The target was the mycothiol-dependent maleylpyruvate isomerase metal-binding domain-containing protein from Geodermatophilaceae.

Target sequence: MSASFPSLHELERTALAELLADLGPDAPTCCAGWTTAHLAAHLAVRDRRPDALPGYGLELLPGGEKLAWWSHRLEERMRTSTPYAEVVDQVLSGPPSWSPMALPAAAKAFNVSEFVVHHEDVRRAQPGWEPRELTREDQDALWASLGLYARRAAGKRGLVLRRSDVPDAEQRFGAGGRTVTGEPLELLLWVAGRREVARVDLA

Starting nanobody, numbered sequentially along the chain: QLQLVESGGGLVQAGGSMRLSCAASGSIRPFKFGWHRQAPGKQRELVAAINAAGTKYDDSVKGRFTISRDNTKNTVYLQMNSLKVEDTAVYYCARLRSGYSPKSNYWGQGTQVTVSS

Computed backbone of the complex, before any changes:
């Protein structure tokens, strides 16, 4: 962690933890069936239980449902056995130095999108939510992070993502397919499955 | 209920220094806090803010004021140096709510800071 300037993922982690603390454990999220308590437990487990990680990355493979089950069991145990304030404090503290999620390069690639998306999952579930402004630099970082989600979202049809904040900038996945246009934050939400709340154009 | 109690205000000569304290009745660590000030006839304005990620300052006080906190004492501080007459105001500590919460900030009662020339 930089001593001078926090990274985007660190800023998003802090902002999400503040929001979780402010709302309490029973507020809605855009994740179906999850309150803020479920989301907080997920984030804390992700940071602190390496044995949960295969269930997050391998759930679509044969046998992956058992890995996902284990990850979900760990999250349920955290949610039900640890006071919510402590869970939020663990989210705020981030992964301990021995955790795979603490590695700079790997954590940067995955934690930026994870915390940005889940921050929006909480924000956009609250009545009266409004879009927020990110810097060009932050949007550039999100633009660079789209690949894994976009490849999954493209499927057989293919996908073209166009960022609306930079002229003529696009990324192509597969054979082309439909075009989705918006700011990188909105594109990230769309390819991450948050299509009901993502503010994009599908023309 | 969260209670915020400011202290440390008073009269000081221009160029002087003063430290304000804001004692919270509960944990401060996961929350964002700010010091605001309100001069007579003016709107309350944010002076400095702090959370776990860092600090922010209004341009009028950069380099002169420092916000800090002690999580073990549940106290937020504002160190004010090189004070100017225009810094005269009632200073309020606040726990800042997210823009997505319909509820207003939690405010202290305020402490008067008067800078004489």
């Amino acid at each position: 962690m930089s001593a001078s300037f926090p990274s985007l993922h660190e800023l998003e982690r802090t902002a999400l933890a503040e929001l979780l603390a402010d709302l309490g454990p029973d507020a809605p999220t855009c994740c179906a069936g999850w309150t803020t308590a479920h989301l907080a437990a997920h984030l804390a487990v992700r940071d602190r239980r390496p044995d949960a990680l295969p269930g997050y990355g391998l759930e679509l493979l044969p046998g992956g449902e058992k890995l996902a089950w284990w990850s979900h069991r760990l999250e349920e145990r955290m949610r039900t056995s640890t006071p919510y304030a402590e869970v939020v404090d663990q989210v705020l503290s981030g992964p301990p130095s021995w955790s795979p999620m603490a590695l700079p390069a790997a954590a940067k690639a995955f934690n930026v999108s994870e915390f940005v998306v889940h921050h929006e999952d909480v924000r956009r579930a609250q009545p009266g939510w409004e879009p927020r402004e990110l810097t060009r630099e932050d949007q550039d970082a999100l633009w660079a992070s789209l690949g894994l989600y976009a490849r999954r979202a493209a499927g057989k049809r293919g996908l073209v993502l166009r960022r609306s904040d930079v002229p003529d900038a696009e990324q192509r996945f597969g054979a082309g397919g439909r075009t989705v246009t918006g700011e990188p934050l909105e594109l990230l939400l769309w390819v991450a499955g948050r299509r009901e709340v993502a503010r994009v154009d599908l023309a | 209920q969260l209670q915020l109690v400011e202290s440390g205000g008073g009269l000081v000569q221009a160029g002087g220094s003063m430290r304000l304290s804001c004692a919270a009745s509960g944990s401060i660590r996961p929350f964002k806090f700010g010091w605001h000030r309100q001069a007579p006839g003016k709107q309350r304005e944010l002076v400095a803010a702090i959370n776990a990620a860092g600090t922010k300052y209004d341009d009028s006080v950069k380099g002169r004021f420092t916000i800090s906190r002690d999580n073990t004492k549940n106290t937020v501080y504002l160190q004010m140096n090189s004070l100017k007459v225009e810094d005269t105001a009632v200073y309020y500590c606040a726990r800042l709510r997210s823009g997505y919460s319909p509820k207003s900030n939690y405010w202290g009662q305020g402490t008067q800071v008067t800078v004489s020339s």

All structures and outcomes here came from prediction rather than measurement.

The first trial changed binder Arg29 to Lys and Asn51 to Phe. Arg29, in CDR1, had made a salt bridge to target Asp89, lain against Leu92 and hydrogen-bonded to Ser93; Asn51, in CDR2, had hydrogen-bonded to target Glu18. Predicted binding deteriorated sharply, and the nanobody could not be placed reliably. Lysine keeps the charge but lacks arginine's broad guanidinium group, and phenylalanine cannot replace the hydrogen bond, so either could have been responsible.

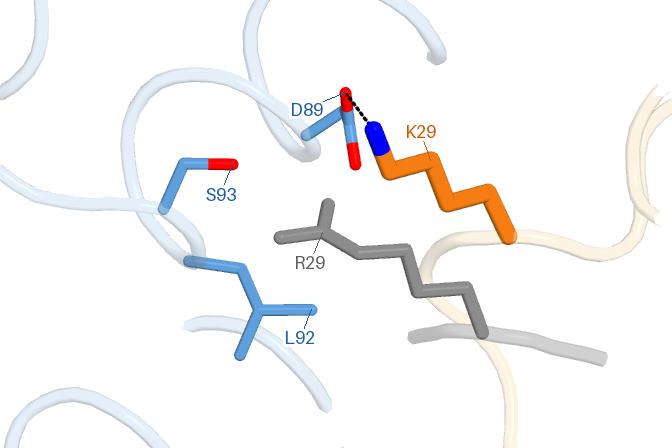
Arg29 to Lys beside target Asp89, Leu92 and Ser93, with the old side chain gray, the new one orange and target residues blue. In every panel, a dashed line is a polar contact in that particular model; only those that persist from model to model count as bonds in the text.

Next came Phe31 to Leu in CDR1 and Ala53 to Gly in CDR2, where the old residues rested on target Ala21 and Thr14, respectively. Computed affinity fell far below that of the starting design, with no dependable pose. Both mutations trimmed nonpolar surface facing one target helix, which may have loosened the fit.

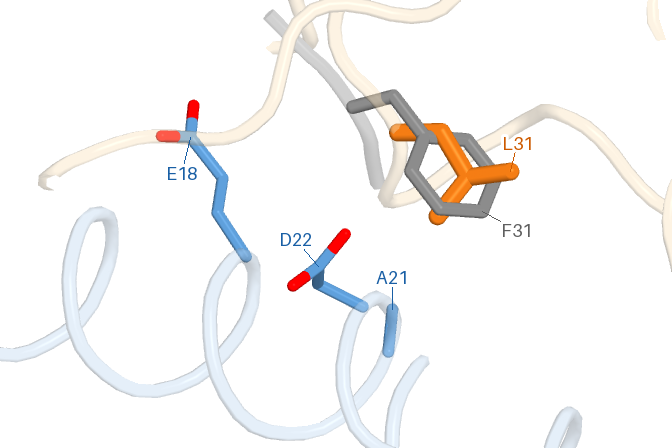
Phe31 to Leu beside target Glu18, Ala21 and Asp22.

The third trial changed Pro30 to Trp and Lys32 to Arg in CDR1. The proline had sat against target Ala21, while the lysine grazed Glu18. The pair was predicted to reduce affinity greatly, and no convincing complex emerged. Tryptophan may have been too bulky here, though it was not tested alone.

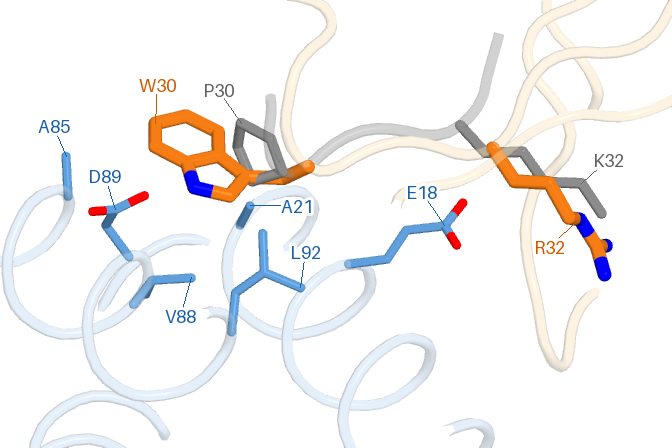
Pro30 to Trp and Lys32 to Arg near target Glu18, Ala21, Val88 and Leu92.

In CDR3, Tyr100 to Asp was paired with Ser101 to Ala. The tyrosine had contacted target Leu19, Arg123 and Gln126, hydrogen-bonding to Arg123, and the serine had brushed Asp22. The modelled interface was about as strong as before, and the starting design was retained. Asp100 still met target Leu19 and formed a salt bridge with Arg123, while Ala101 made only glancing contacts. The new charge pair perhaps offset the lost aromatic surface and a lost hydrogen bond from binder Ser98 to target Asp22.

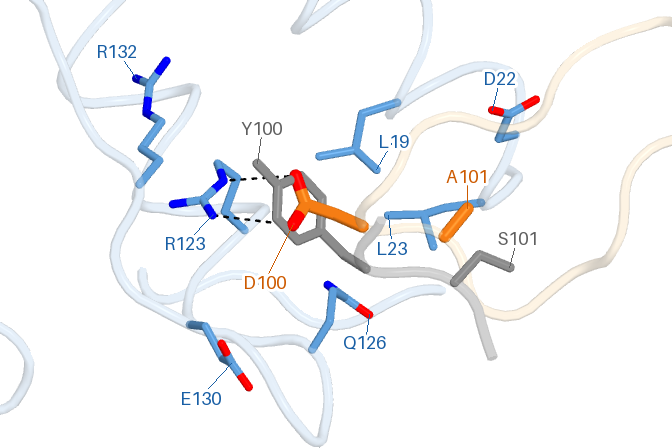
Tyr100 to Asp and Ser101 to Ala near target Leu19, Asp22, Arg123 and Gln126.

Binder Arg29 to Thr then altered only the residue spanning target Asp89, Leu92 and Ser93. This made for a far worse predicted binder, without a trustworthy pose. Threonine was probably too short to bridge those residues, and it offered the aspartate no positive charge.

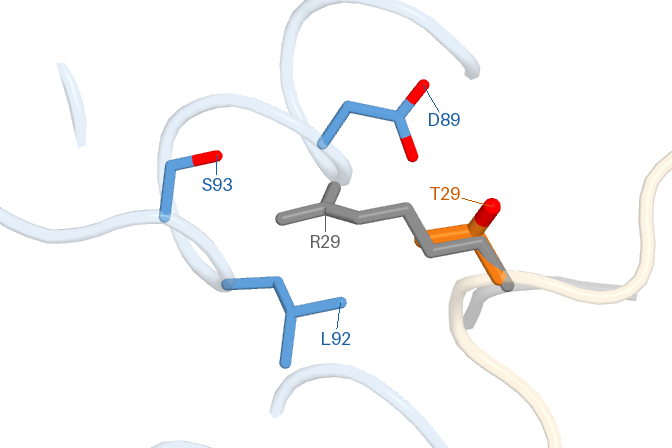
Arg29 to Thr beside target Asp89, Leu92 and Ser93.

Another single mutation, binder Phe31 to Ile, replaced the ring lying on target Ala21. Modelled binding deteriorated badly, leaving the placement uncertain. Hydrophobicity alone seemed insufficient: a flat ring may cover the alanine, or support CDR1, in a way that branched side chains cannot.

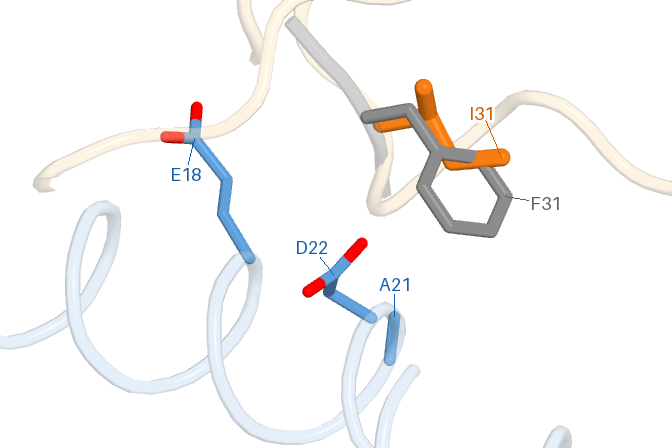
Phe31 to Ile beside target Glu18, Ala21 and Asp22.

The seventh trial combined binder Arg29 to Tyr with Tyr100 to Gln, changing the partners of target Asp89 and Arg123, respectively. Expected affinity decreased steeply from the start, and no reliable contacts could be read. Losing Arg29 was a plausible cause, although the glutamine could have contributed.

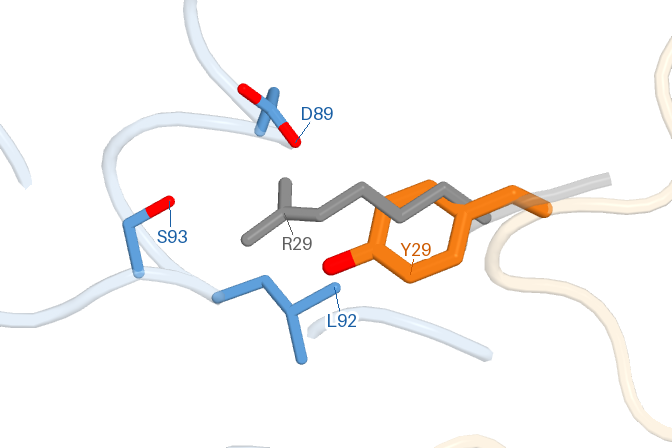
Arg29 to Tyr beside target Asp89, Leu92 and Ser93.

Ala53 to Leu in CDR2 came with Lys103 to Asn in CDR3. The alanine had touched target Thr14, whereas the lysine had no consistent partner. Together they were predicted to enhance affinity, and both were carried forward. Leu53 reached target Pro6 and Leu11 as well as Thr14, and Asn103 hydrogen-bonded to the backbone and side chain of target Asp22. Binder Ser101 also gained a hydrogen bond to Asp22, while binder Arg95 lost its salt bridge there and Ser98 and Tyr100 each lost a hydrogen bond. Fuller nonpolar packing and the rearranged polar network may both have helped.

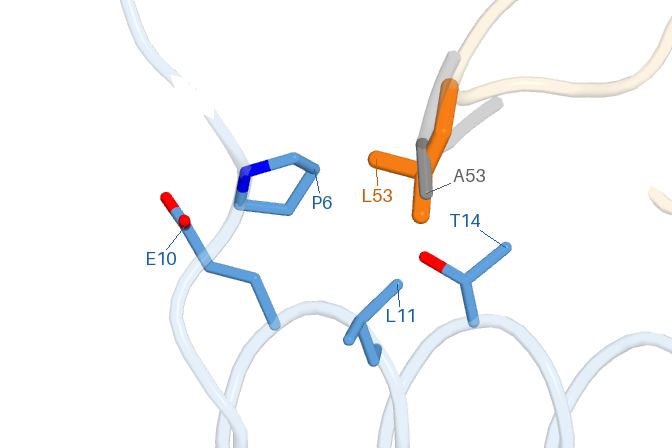
Ala53 to Leu beside target Pro6, Glu10, Leu11 and Thr14.

On that background, binder Arg29 to Ser and Asn103 to Arg replaced residues bonded to target Asp89 and Asp22, respectively. The computed interface became much weaker than in the best design so far, with no settled pose. Serine presumably lacked the reach, and arginine may not have fitted where the compact amide had.

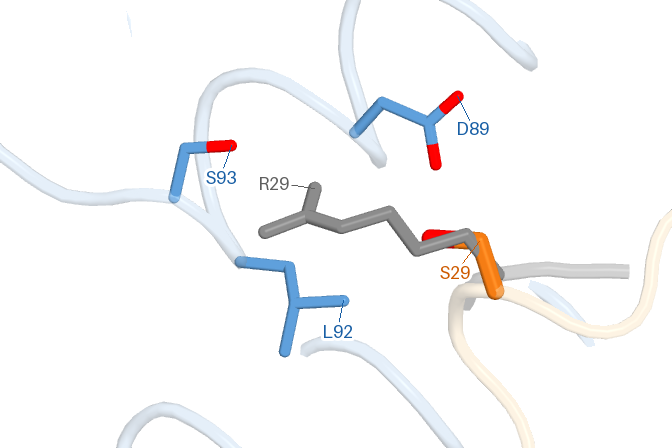
Arg29 to Ser beside target Asp89, Leu92 and Ser93.

The tenth trial changed binder Phe31 to Lys, over target Ala21, and Asn103 to His, at target Asp22. The result was a much poorer predicted binder that could not be positioned with confidence. A charge at a nonpolar contact was one likely liability, and disturbed hydrogen bonding was another.

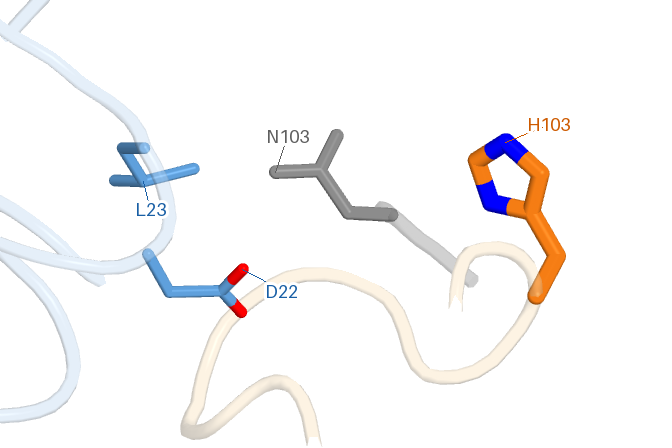
Asn103 to His near target Asp22 and Leu23, with the variant laid onto the earlier design's pose.

Ser101 to Tyr and Asn103 to Ser then replaced two CDR3 residues that hydrogen-bonded to target Asp22. Predicted binding deteriorated, and neither was kept. Tyr101 leaned on target Leu23 and Gln126, Ser103 found no lasting contact, and binder Arg95 regained its salt bridge to Asp22. The gains apparently did not repay the lost hydrogen bonds.

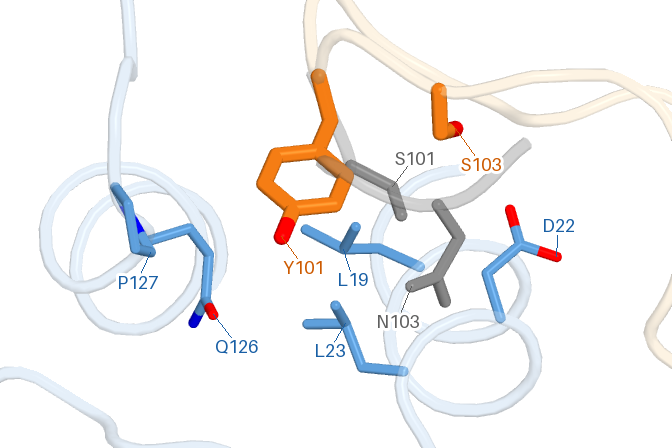
Ser101 to Tyr and Asn103 to Ser near target Asp22, Leu23 and Gln126.

The twelfth trial paired Pro30 to Ala in CDR1 with Asn105 to Asp in CDR3. The proline had rested on target Ala21; the asparagine made no persistent contact. Computed affinity increased over the best design so far, and both were kept. Ala30 only skimmed the target, and Asp105 remained unengaged. Binder Tyr100 and Ser101 gained packing against target Leu19 and Asp22, respectively, but binder Arg29 lost several contacts. These changes did not clearly explain the gain.

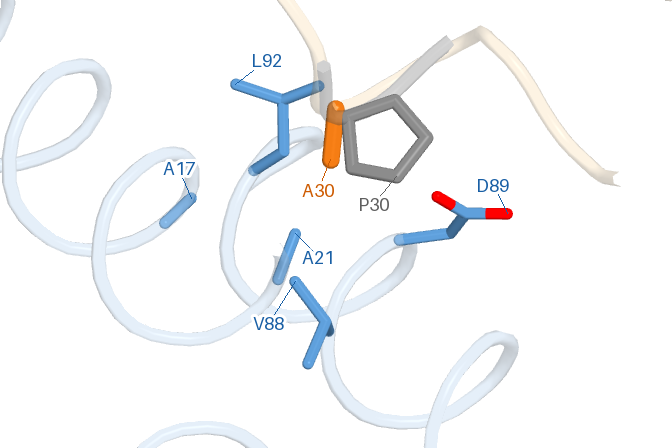
Pro30 to Ala among target Ala17, Ala21, Val88, Asp89 and Leu92.

Ser98 to Ala altered a CDR3 residue that lay against target Leu19 and Asp22 and bonded to the latter through its backbone. The mutation was predicted to enhance affinity and was carried forward. Ala98 preserved those contacts and added target Glu18. Among other shifts, binder Pro102 met target Leu23, and binder Arg29 recovered its hydrogen bond to target Ser93. The hydroxyl was apparently dispensable, and a methyl group may have been easier to bury.

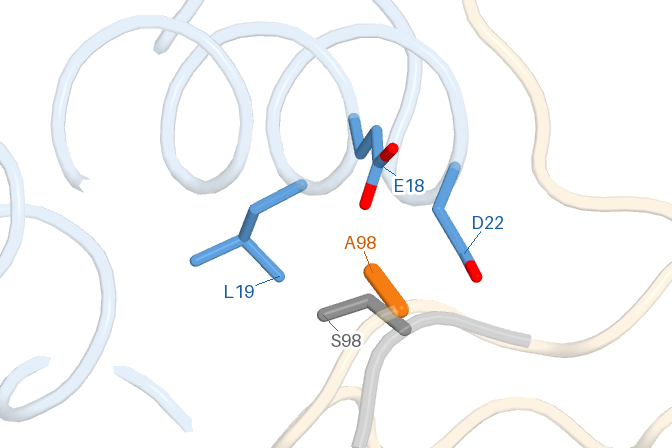
Ser98 to Ala beside target Glu18, Leu19 and Asp22.

Binder Arg29 to Tyr was then tried alone, with the arginine now lying against target Asp89 and bonding to Ser93. The modelled interface became far weaker. The nanobody shifted, Tyr29 had no stable partner, and CDR3 lost contacts with target Asp22, Leu23 and Arg132. This suggested that Arg29 helped to orient the whole binder.

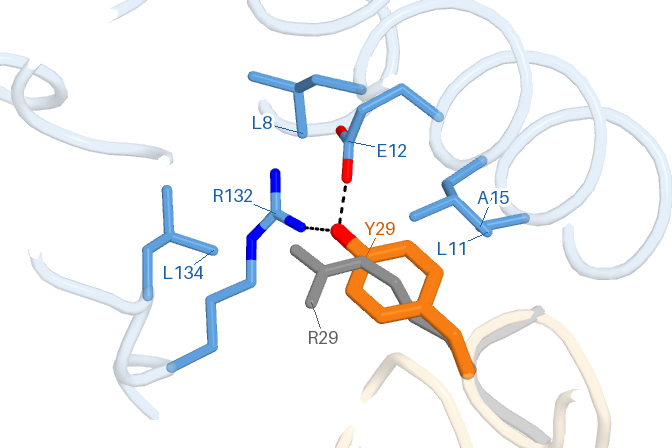
Arg29 to Tyr with target Leu8, Leu11, Glu12 and Arg132, showing the old binder laid onto the new pose.

The fifteenth trial changed Ser27 to His in CDR1 and Gly99 to Glu in CDR3. The serine had no regular contact, and the glycine just grazed target Leu19. The pair made for a better predicted binder and was adopted. His27 lay on target Ala85 and hydrogen-bonded to Asp89, while Glu99 still only brushed Leu19. The histidine offered the more obvious explanation, but its effect was not isolated.

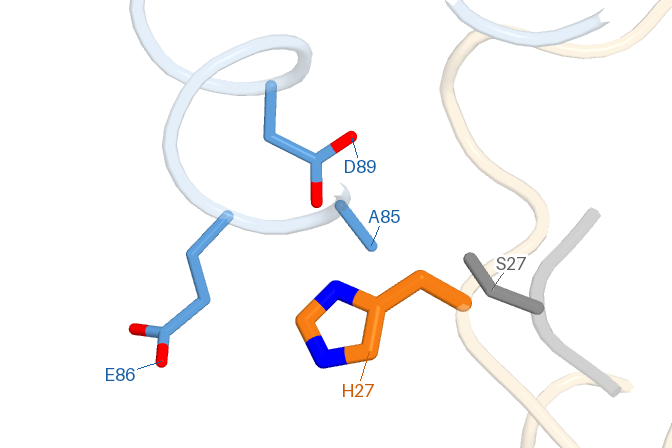
Ser27 to His beside target Ala85, Glu86 and Asp89.

Ala52 to Leu in CDR2 was combined with Tyr100 to Asn in CDR3. The alanine had touched target Leu92, and the tyrosine now lay against target His119, Arg123 and Arg132. Predicted binding deteriorated severely. Leu52 still met Leu92, and Asn100 hydrogen-bonded to Arg123 but lost the other two partners; binder His27 also slipped off target Ala85. Crowding by the leucine or loss of the ring could have been responsible.

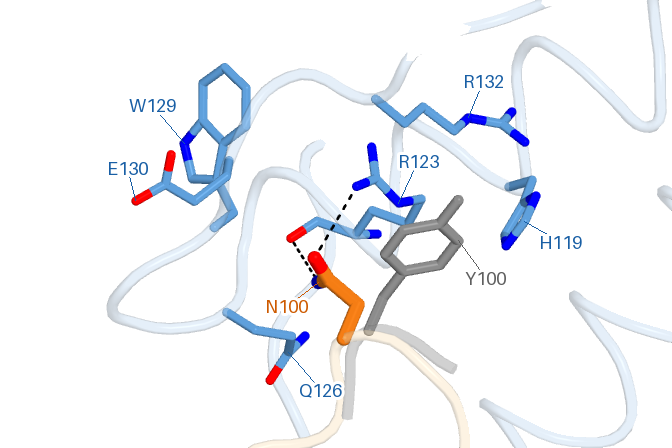
Tyr100 to Asn near target His119, Arg123, Gln126 and Arg132.

The best design overall came from the fifteenth trial, with a confidently modelled interface and far better predicted binding than the start. It carried Ser27 to His, Pro30 to Ala, Ala53 to Leu, Ser98 to Ala, Gly99 to Glu, Lys103 to Asn and Asn105 to Asp.

Final sequence: QLQLVESGGGLVQAGGSMRLSCAASGHIRAFKFGWHRQAPGKQRELVAAINALGTKYDDSVKGRFTISRDNTKNTVYLQMNSLKVEDTAVYYCARLRAEYSPNSDYWGQGTQVTVSS

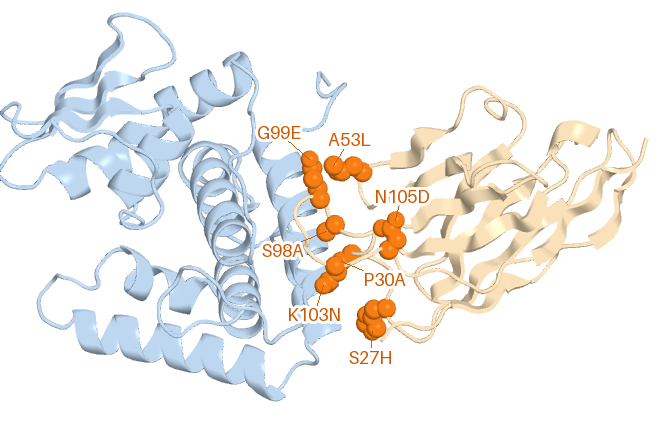
The whole final complex, with the target pale blue, the binder pale orange and side chains that differ from the start as orange spheres.

The predictions favored a binder anchored in CDR1 by Arg29, reaching target Asp89, Leu92 and Ser93, and by Phe31, covering target Ala21. Every variant that replaced either fared far worse. In CDR3 they favored a small nonpolar residue at 98 and compact hydrogen-bonding side chains, Ser101 and Asn103, around target Asp22. With support only from paired mutations, they also favored binder Leu53 against target Pro6, Leu11 and Thr14, and binder His27 beside target Asp89. Binder position 100, facing target Arg123, accepted tyrosine or, in an early pairing, aspartate. Beyond leaving the CDR1 anchors and the hydrogen bonds to Asp22 intact, the predictions argued against added bulk at binder positions 30, 51 and 52, though each such change was tested only alongside another mutation.